The target was the cell envelope biogenesis protein LolA from Arcobacteraceae.

Target sequence: MVYKMLLQVAFLLVVGAQANIFDNIKTFQANFIQTIQNSSDKTIVYKGEVFIKGNARILWQYKKPIIKNVYINNSYAIVDEPELEQAIYTKLHQEVDILDIIKNAKEISPTLYRTTLYEIQYDIHVKQNQIESINYQDELENQVSIAFSNIKENLILPNDLFEFYPPTSYDIIRK

Starting minibinder sequence: MKRYYDDFEDYGIFNFFPYFEDEELYDYYMDLIDELRESKGDPEKSAEIKDKINRHRRYLERLARR

Structure prediction before any mutation:
Amino acid sequence: MVYKMLLQVAFLLVVGAQANIFDNIKTFQANFIQTIQNSSDKTIVYKGEVFIKGNARILWQYKKPIIKNVYINNSYAIVDEPELEQAIYTKLHQEVDILDIIKNAKEISPTLYRTTLYEIQYDIHVKQNQIESINYQDELENQVSIAFSNIKENLILPNDLFEFYPPTSYDIIRK
Amino acid sequence: MKRYYDDFEDYGIFNFFPYFEDEELYDYYMDLIDELRESKGDPEKSAEIKDKINRHRRYLERLARR
Repeated sequence: MVYKMLLQVAFLLVVGAQANIFDNIKTFQANFIQTIQNSSDKTIVYKGEVFIKGNARILWQYKKPIIKNVYINNSYAIVDEPELEQAIYTKLHQEVDILDIIKNAKEISPTLYRTTLYEIQYDIHVKQNQIESINYQDELENQVSIAFSNIKENLILPNDLFEFYPPTSYDIIRK
Repeated sequence: MKRYYDDFEDYGIFNFFPYFEDEELYDYYMDLIDELRESKGDPEKSAEIKDKINRHRRYLERLARR
């Protein structure tokens, strides 16, 4: 009696433990193309590489048309602008953990997940069980699309990749 | 109704570039970036252009708060 009940509970746990396709992502690395279309139909395109690690660690390396490195660590952001030899340190109003946000997104269809954060709805498009793009409209009616390519999941990313050490020549701005 | 530039979270968690309300403001910013790149090897000119970029950024920040 007890053995059979324990076996049935084990089956329920296995079935109930079906996670979404994002649950096993511990690190994420990809090339990105970010397209921003404003309300006047002007389009701006940024290109770079993104690195994401658990515990709210993100590095956005913008490479074109402007060189900019955005470090996000829990509730702090550092915007490194090497061409200006300048870094801006700013406090975020809320913690940003992109992997956790993605893992909690609601499945709308096999190819579309959706989440809302700070009153903005994000659509996460999936192809072949990988994130293909993220799309949203911001509060100023800009249409933002971030398309990923050359995706590498679960590579070991060293912690110091997400740490910024400004050269002594830099102008440091704290906001 | 909301602060825009200094609260880049309001542009979504994936937009880390200054907001562009006007095409001319973006084009001016990009022209300054191009001038900076062309000023390599001239530290006095590079410093002058960096000051213009910082003034433009502060101007955009004031516009975003209106």

All structures and binding outcomes described here were computed rather than measured.

The first trial made Ile33Tyr in the binder's first helix, where isoleucine only grazed target Glu83. With tyrosine installed, the binder was predicted to be far superior, and it became the baseline. The ring lay against target Ile66 and Leu84 and hydrogen-bonded to Glu81. It probably filled an underused space that suited both its nonpolar face and its polar hydroxyl.

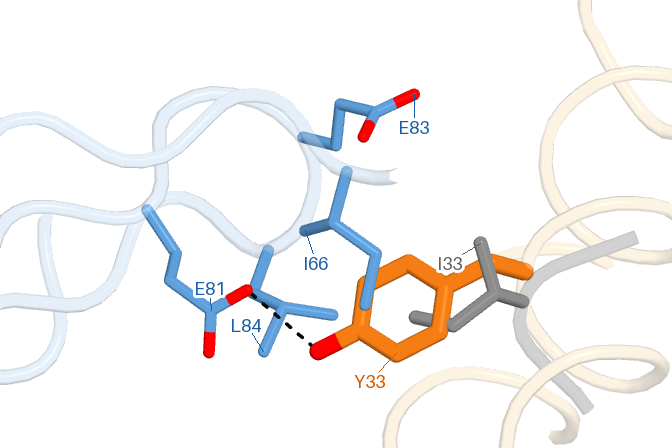
Ile33Tyr, with the old side chain in gray, the new one in orange, and target Ile66, Glu81, Glu83 and Leu84 in blue. Dashes in these pictures mark polar contacts in a single prediction; the text counts only contacts that most of the models share.

Ile13Pro replaced a binder loop residue that touched target Val96, Leu117 and Tyr122 and made a backbone hydrogen bond to Tyr122. The substitution was expected to leave the complex essentially unchanged, and the baseline stood. Proline only brushed target Ile72 and Tyr122, suggesting that isoleucine's contacts were dispensable.

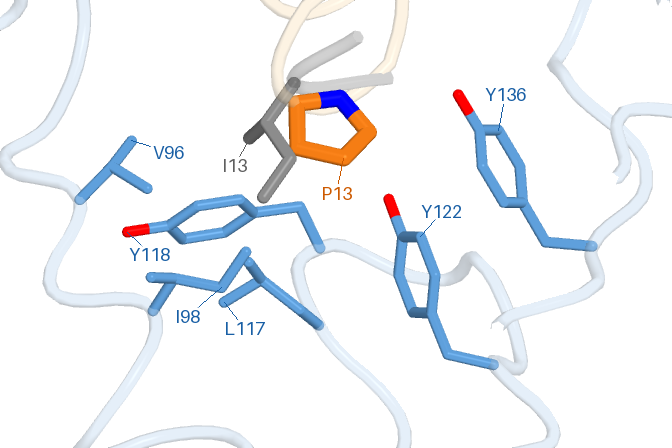
Ile13Pro beside target Val96, Leu117 and Tyr122.

The next trial paired Phe20Asp in the loop with Glu23Tyr in the first helix. Phenylalanine had rested on target Asn38, Lys42 and Ile44, while glutamate formed a salt bridge with Lys42. The pair left a weaker predicted binder and was dropped. Aspartate met target Ile36 and hydrogen-bonded to Tyr46, and tyrosine lay along target Lys42, Thr43 and Ile44. These contacts apparently did not repay the lost phenyl ring and salt bridge, though neither substitution was tested alone.

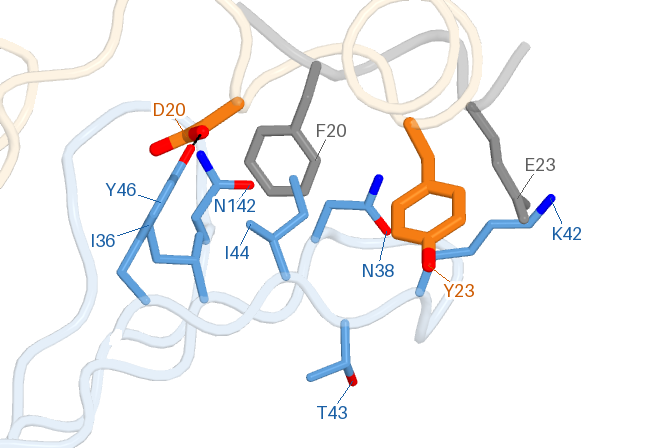
Phe20Asp and Glu23Tyr with target Ile36, Lys42, Ile44 and Tyr46.

Phe14Trp enlarged a loop residue nestled among target Trp60, Ile98, Tyr122, Ile134, Tyr136 and Ile146, its backbone hydrogen-bonded to Gln34. With tryptophan in place, the binder was modelled as equivalent, and the baseline was retained. The new residue kept all those contacts, so this hydrophobic pocket seemed to accept either aromatic side chain.

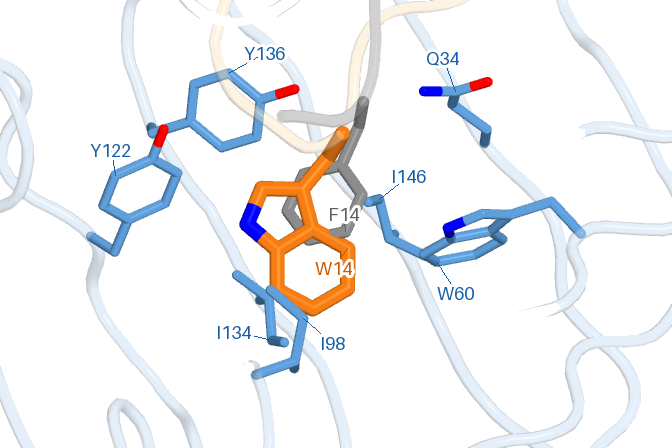
Phe14Trp among target Trp60, Ile98, Tyr122 and Tyr136.

Asn15Asp put a charge on a loop residue that lightly touched target Tyr136 and Asp138. It was expected to leave the complex about as strong and was not adopted. The binder shifted, and aspartate hydrogen-bonded to target Tyr136 but sat near the negative Asp138. That repulsion, along with hydrogen bonds lost by binder Glu9, may have cancelled the gain.

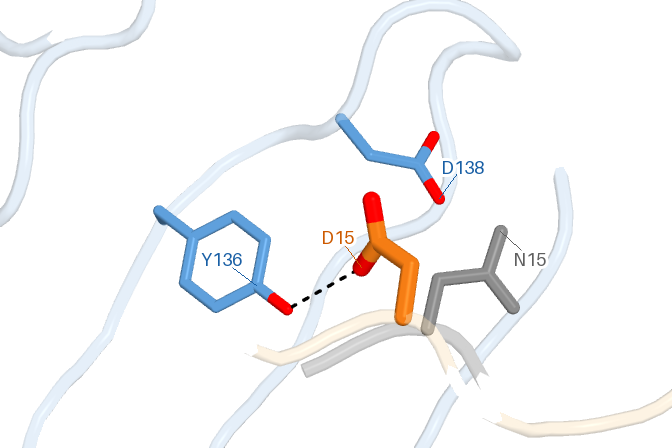
Asn15Asp near target Tyr136 and Asp138.

Phe17Leu removed a loop aromatic that lay against target Tyr46, Tyr62, Ile66 and Lys68. It left the binder weaker in the prediction, so phenylalanine stayed. Leucine reached target Ile36 and kept Tyr46 and Tyr62, but lost Ile66 and Lys68. A broad, flat ring probably covered this surface better.

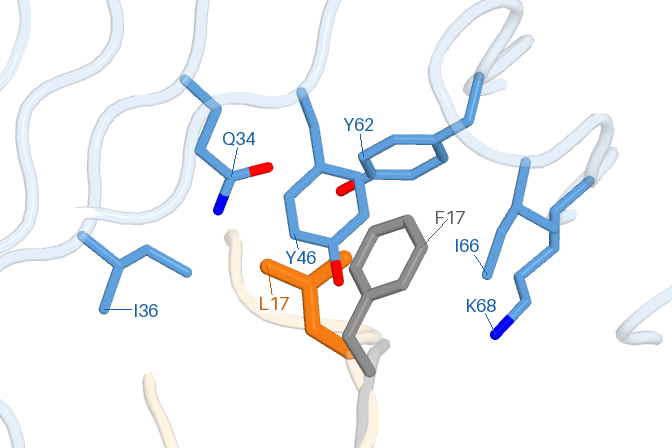
Phe17Leu with target Ile36, Tyr46, Tyr62, Ile66 and Lys68.

Ile13Arg in the loop came with Tyr26Leu in the first helix. Isoleucine had contacted target Val96, Leu117 and Tyr122, while tyrosine touched target Ile44 and hydrogen-bonded to Tyr46. With both installed, the binder was predicted to be inferior and was set aside. Arginine lay along target Glu95, Val96 and Asp97, bonding to the Val96 backbone, and leucine kept only Ile44. The binder shifted, and its Phe14 lost touch with target Tyr122 and Ile134. Either that disturbance or the missing tyrosine hydrogen bond could have been responsible.

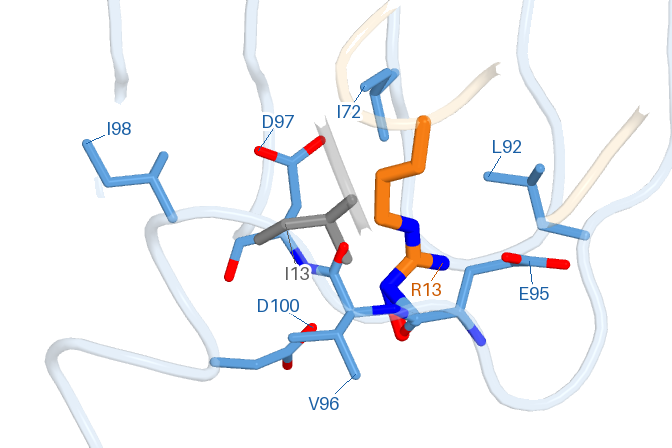
Ile13Arg beside target Glu95, Val96 and Asp97.

Phe17Glu placed an acid where the loop's ring met target Tyr46, Tyr62, Ile66 and Lys68. It was expected to weaken the complex and was discarded. Glutamate hydrogen-bonded to target Tyr46 and formed a salt bridge with Lys68, but gave up Tyr62 and Ile66. Even well-matched polar contacts seemed a poor exchange for aromatic packing here.

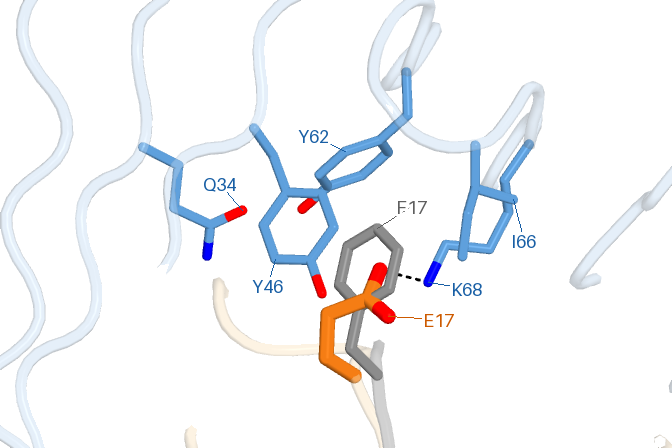
Phe17Glu with target Tyr46, Tyr62, Ile66 and Lys68.

Tyr26Gln and Asp27His changed neighbours in the first helix. Tyrosine had engaged target Ile44 and Tyr46, whereas aspartate had no consistent partner. Together they left a weaker modelled binder, and the baseline held. Glutamine touched target Ile44 without bonding to Tyr46, and histidine made no lasting contact. Losing the tyrosine was the likelier cause, although the trial did not isolate it.

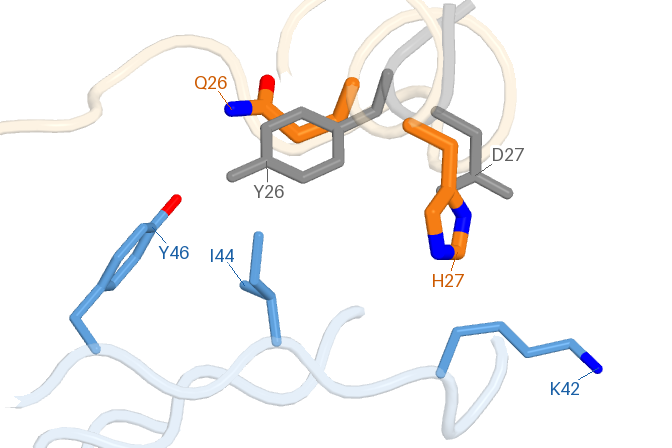
Tyr26Gln and Asp27His near target Lys42, Ile44 and Tyr46.

Arg37Glu reversed a charge in the first helix, where arginine hydrogen-bonded to the backbone of target Pro65 and formed a salt bridge with Glu83. With glutamate installed, the binder was computed to be inferior, so arginine remained. Both interactions vanished, and the new acid sat near target Glu83, probably turning attraction into repulsion.

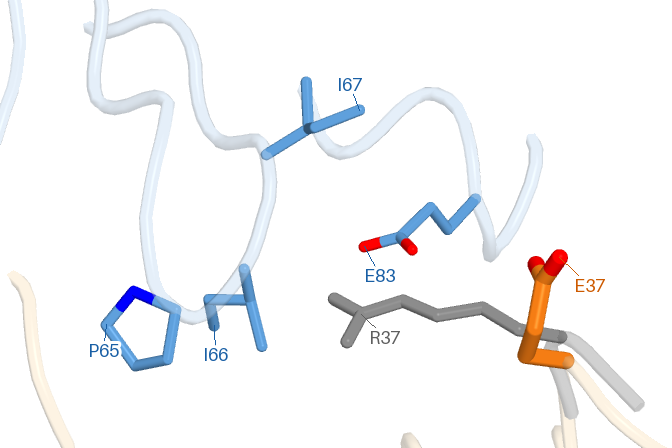
Arg37Glu beside target Pro65 and Glu83.

Asp10Lys and Tyr19Val were combined in the loop. Aspartate had sat near the like-charged target Glu139, and tyrosine had leaned on target Leu140. The pair was expected to strengthen the complex and entered the baseline. Lysine lay against target Glu139 and Leu140, with a hydrogen bond between its backbone and that of Glu139, while valine had no stable contact. Relief of repulsion was a plausible reason, but contacts also rearranged near the binder's N-terminus, and neither substitution could be credited alone.

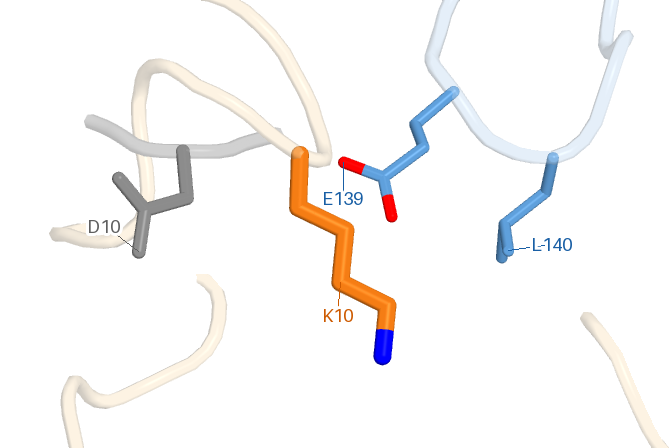
Asp10Lys with target Glu139 and Leu140.

Arg57Val altered the second helix, where arginine hydrogen-bonded to target Gln86 but lay near the positive Lys175. It left a stronger predicted binder and was carried forward. Valine made no persistent target contact, so the benefit may have come from removing repulsion. New contacts elsewhere, including a hydrogen bond from binder Tyr4 to target Lys68, may also have helped.

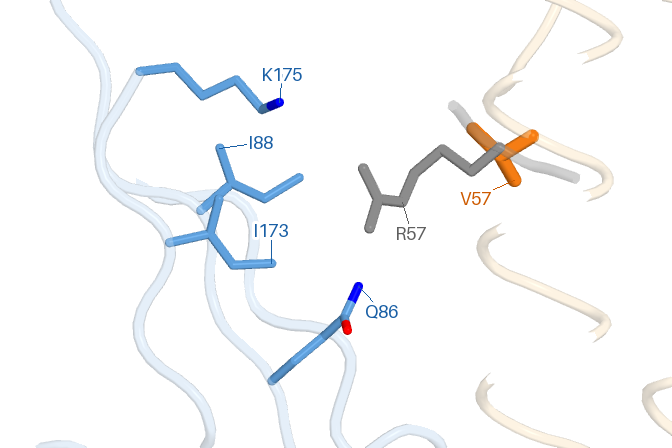
Arg57Val near target Gln86 and Lys175.

Phe17Leu was then paired with Tyr33Lys. The loop phenylalanine had covered target Tyr46, Tyr62, Ile66 and Lys68, and the helix tyrosine now rested on target Ile66, Glu83 and Leu84. With both substitutions installed, the binder was predicted to be far inferior, and neither was kept. Leucine lost target Lys68, while lysine traded the ring's packing for salt bridges with target Glu81 and Glu83. The drop exceeded that for Phe17Leu alone on an earlier baseline, suggesting that charge pairing could not replace the ring at binder position 33.

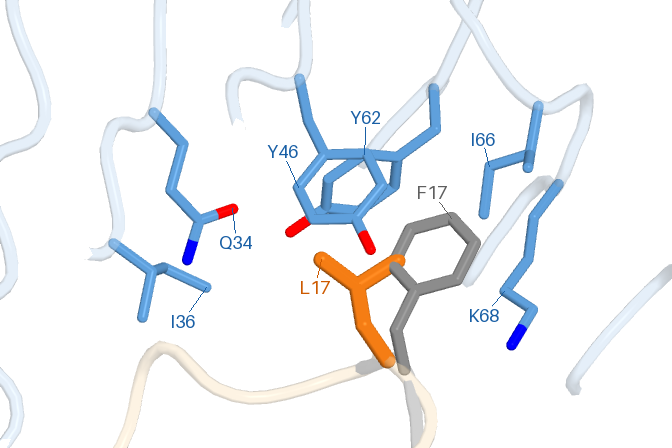
Phe17Leu among target Tyr46, Tyr62, Ile66 and Lys68.

Lys10Arg and Ile13Val both lay in the loop. Lysine had engaged target Glu139, and isoleucine now touched target Tyr118 and Tyr122. The pair was expected to leave the complex about as stable, and the baseline stood. Arginine preserved the contacts with target Glu139, and valine kept those with Tyr122 while losing Tyr118. Similar side chains apparently served about equally well.

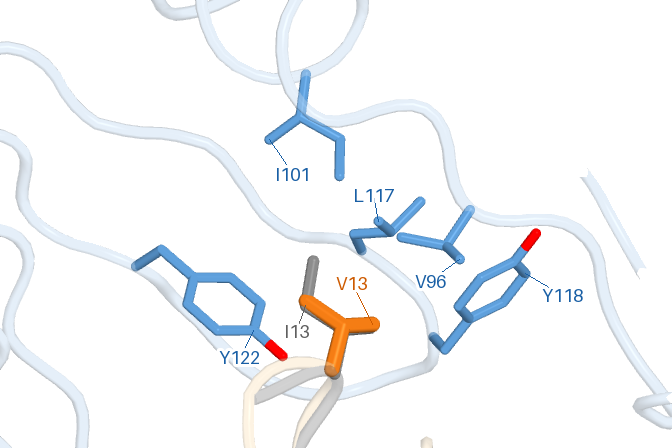
Ile13Val beside target Tyr118 and Tyr122.

Asp6Ala accompanied Phe17Leu in another loop trial. Aspartate had touched target Leu92 and hydrogen-bonded to His93, while phenylalanine spanned target Tyr46, Tyr62, Ile66 and Lys68. The substitutions left a weaker computed binder and were not retained. Alanine merely skimmed target Leu92, whereas leucine this time kept all of phenylalanine's partners. The lost hydrogen bonds, leucine's smaller surface, or both could have accounted for the decline.

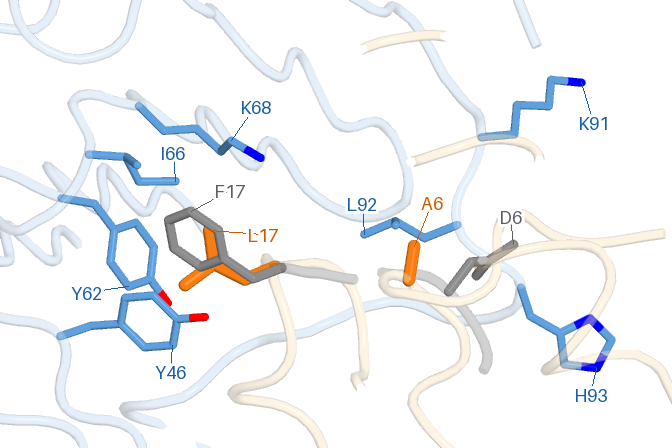
Asp6Ala and Phe17Leu with target Tyr46, Tyr62, Leu92 and His93.

The best design in the series carried Asp10Lys, Tyr19Val, Ile33Tyr and Arg57Val, and was predicted to bind far better than the start, through a confidently modelled interface.

Final sequence: MKRYYDDFEKYGIFNFFPVFEDEELYDYYMDLYDELRESKGDPEKSAEIKDKINRHVRYLERLARR

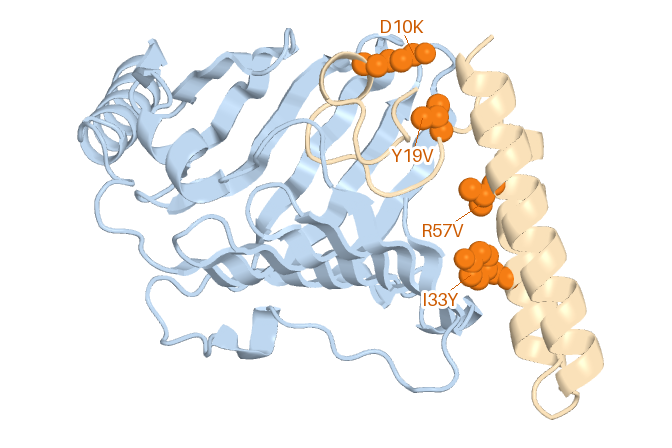
The final complex, with the target in pale blue, the binder in pale orange and the substituted side chains as orange spheres.

Overall, the predictions favored aromatic side chains on the target's nonpolar surfaces. Binder position 33 benefited greatly from tyrosine against target Ile66 and Leu84. Binder position 17 preferred phenylalanine to leucine or glutamate, and position 14 accepted phenylalanine or tryptophan in the pocket around target Trp60. Binder Asp6, Phe20, Glu23 and Tyr26 also seemed worth keeping, although they were changed only in paired trials. Binder position 13 tolerated proline or valine, while arginine there appeared only in a weaker predicted pair.

The predictions also favored respecting local charge: arginine at binder position 37 opposite target Glu83, lysine or arginine at position 10 (tested alongside binder Val19) near target Glu139, and an uncharged residue at position 57 near target Lys175. They argued against placing like charges together, and against trading a well-packed aromatic ring for a charged side chain, even one that gained a salt bridge.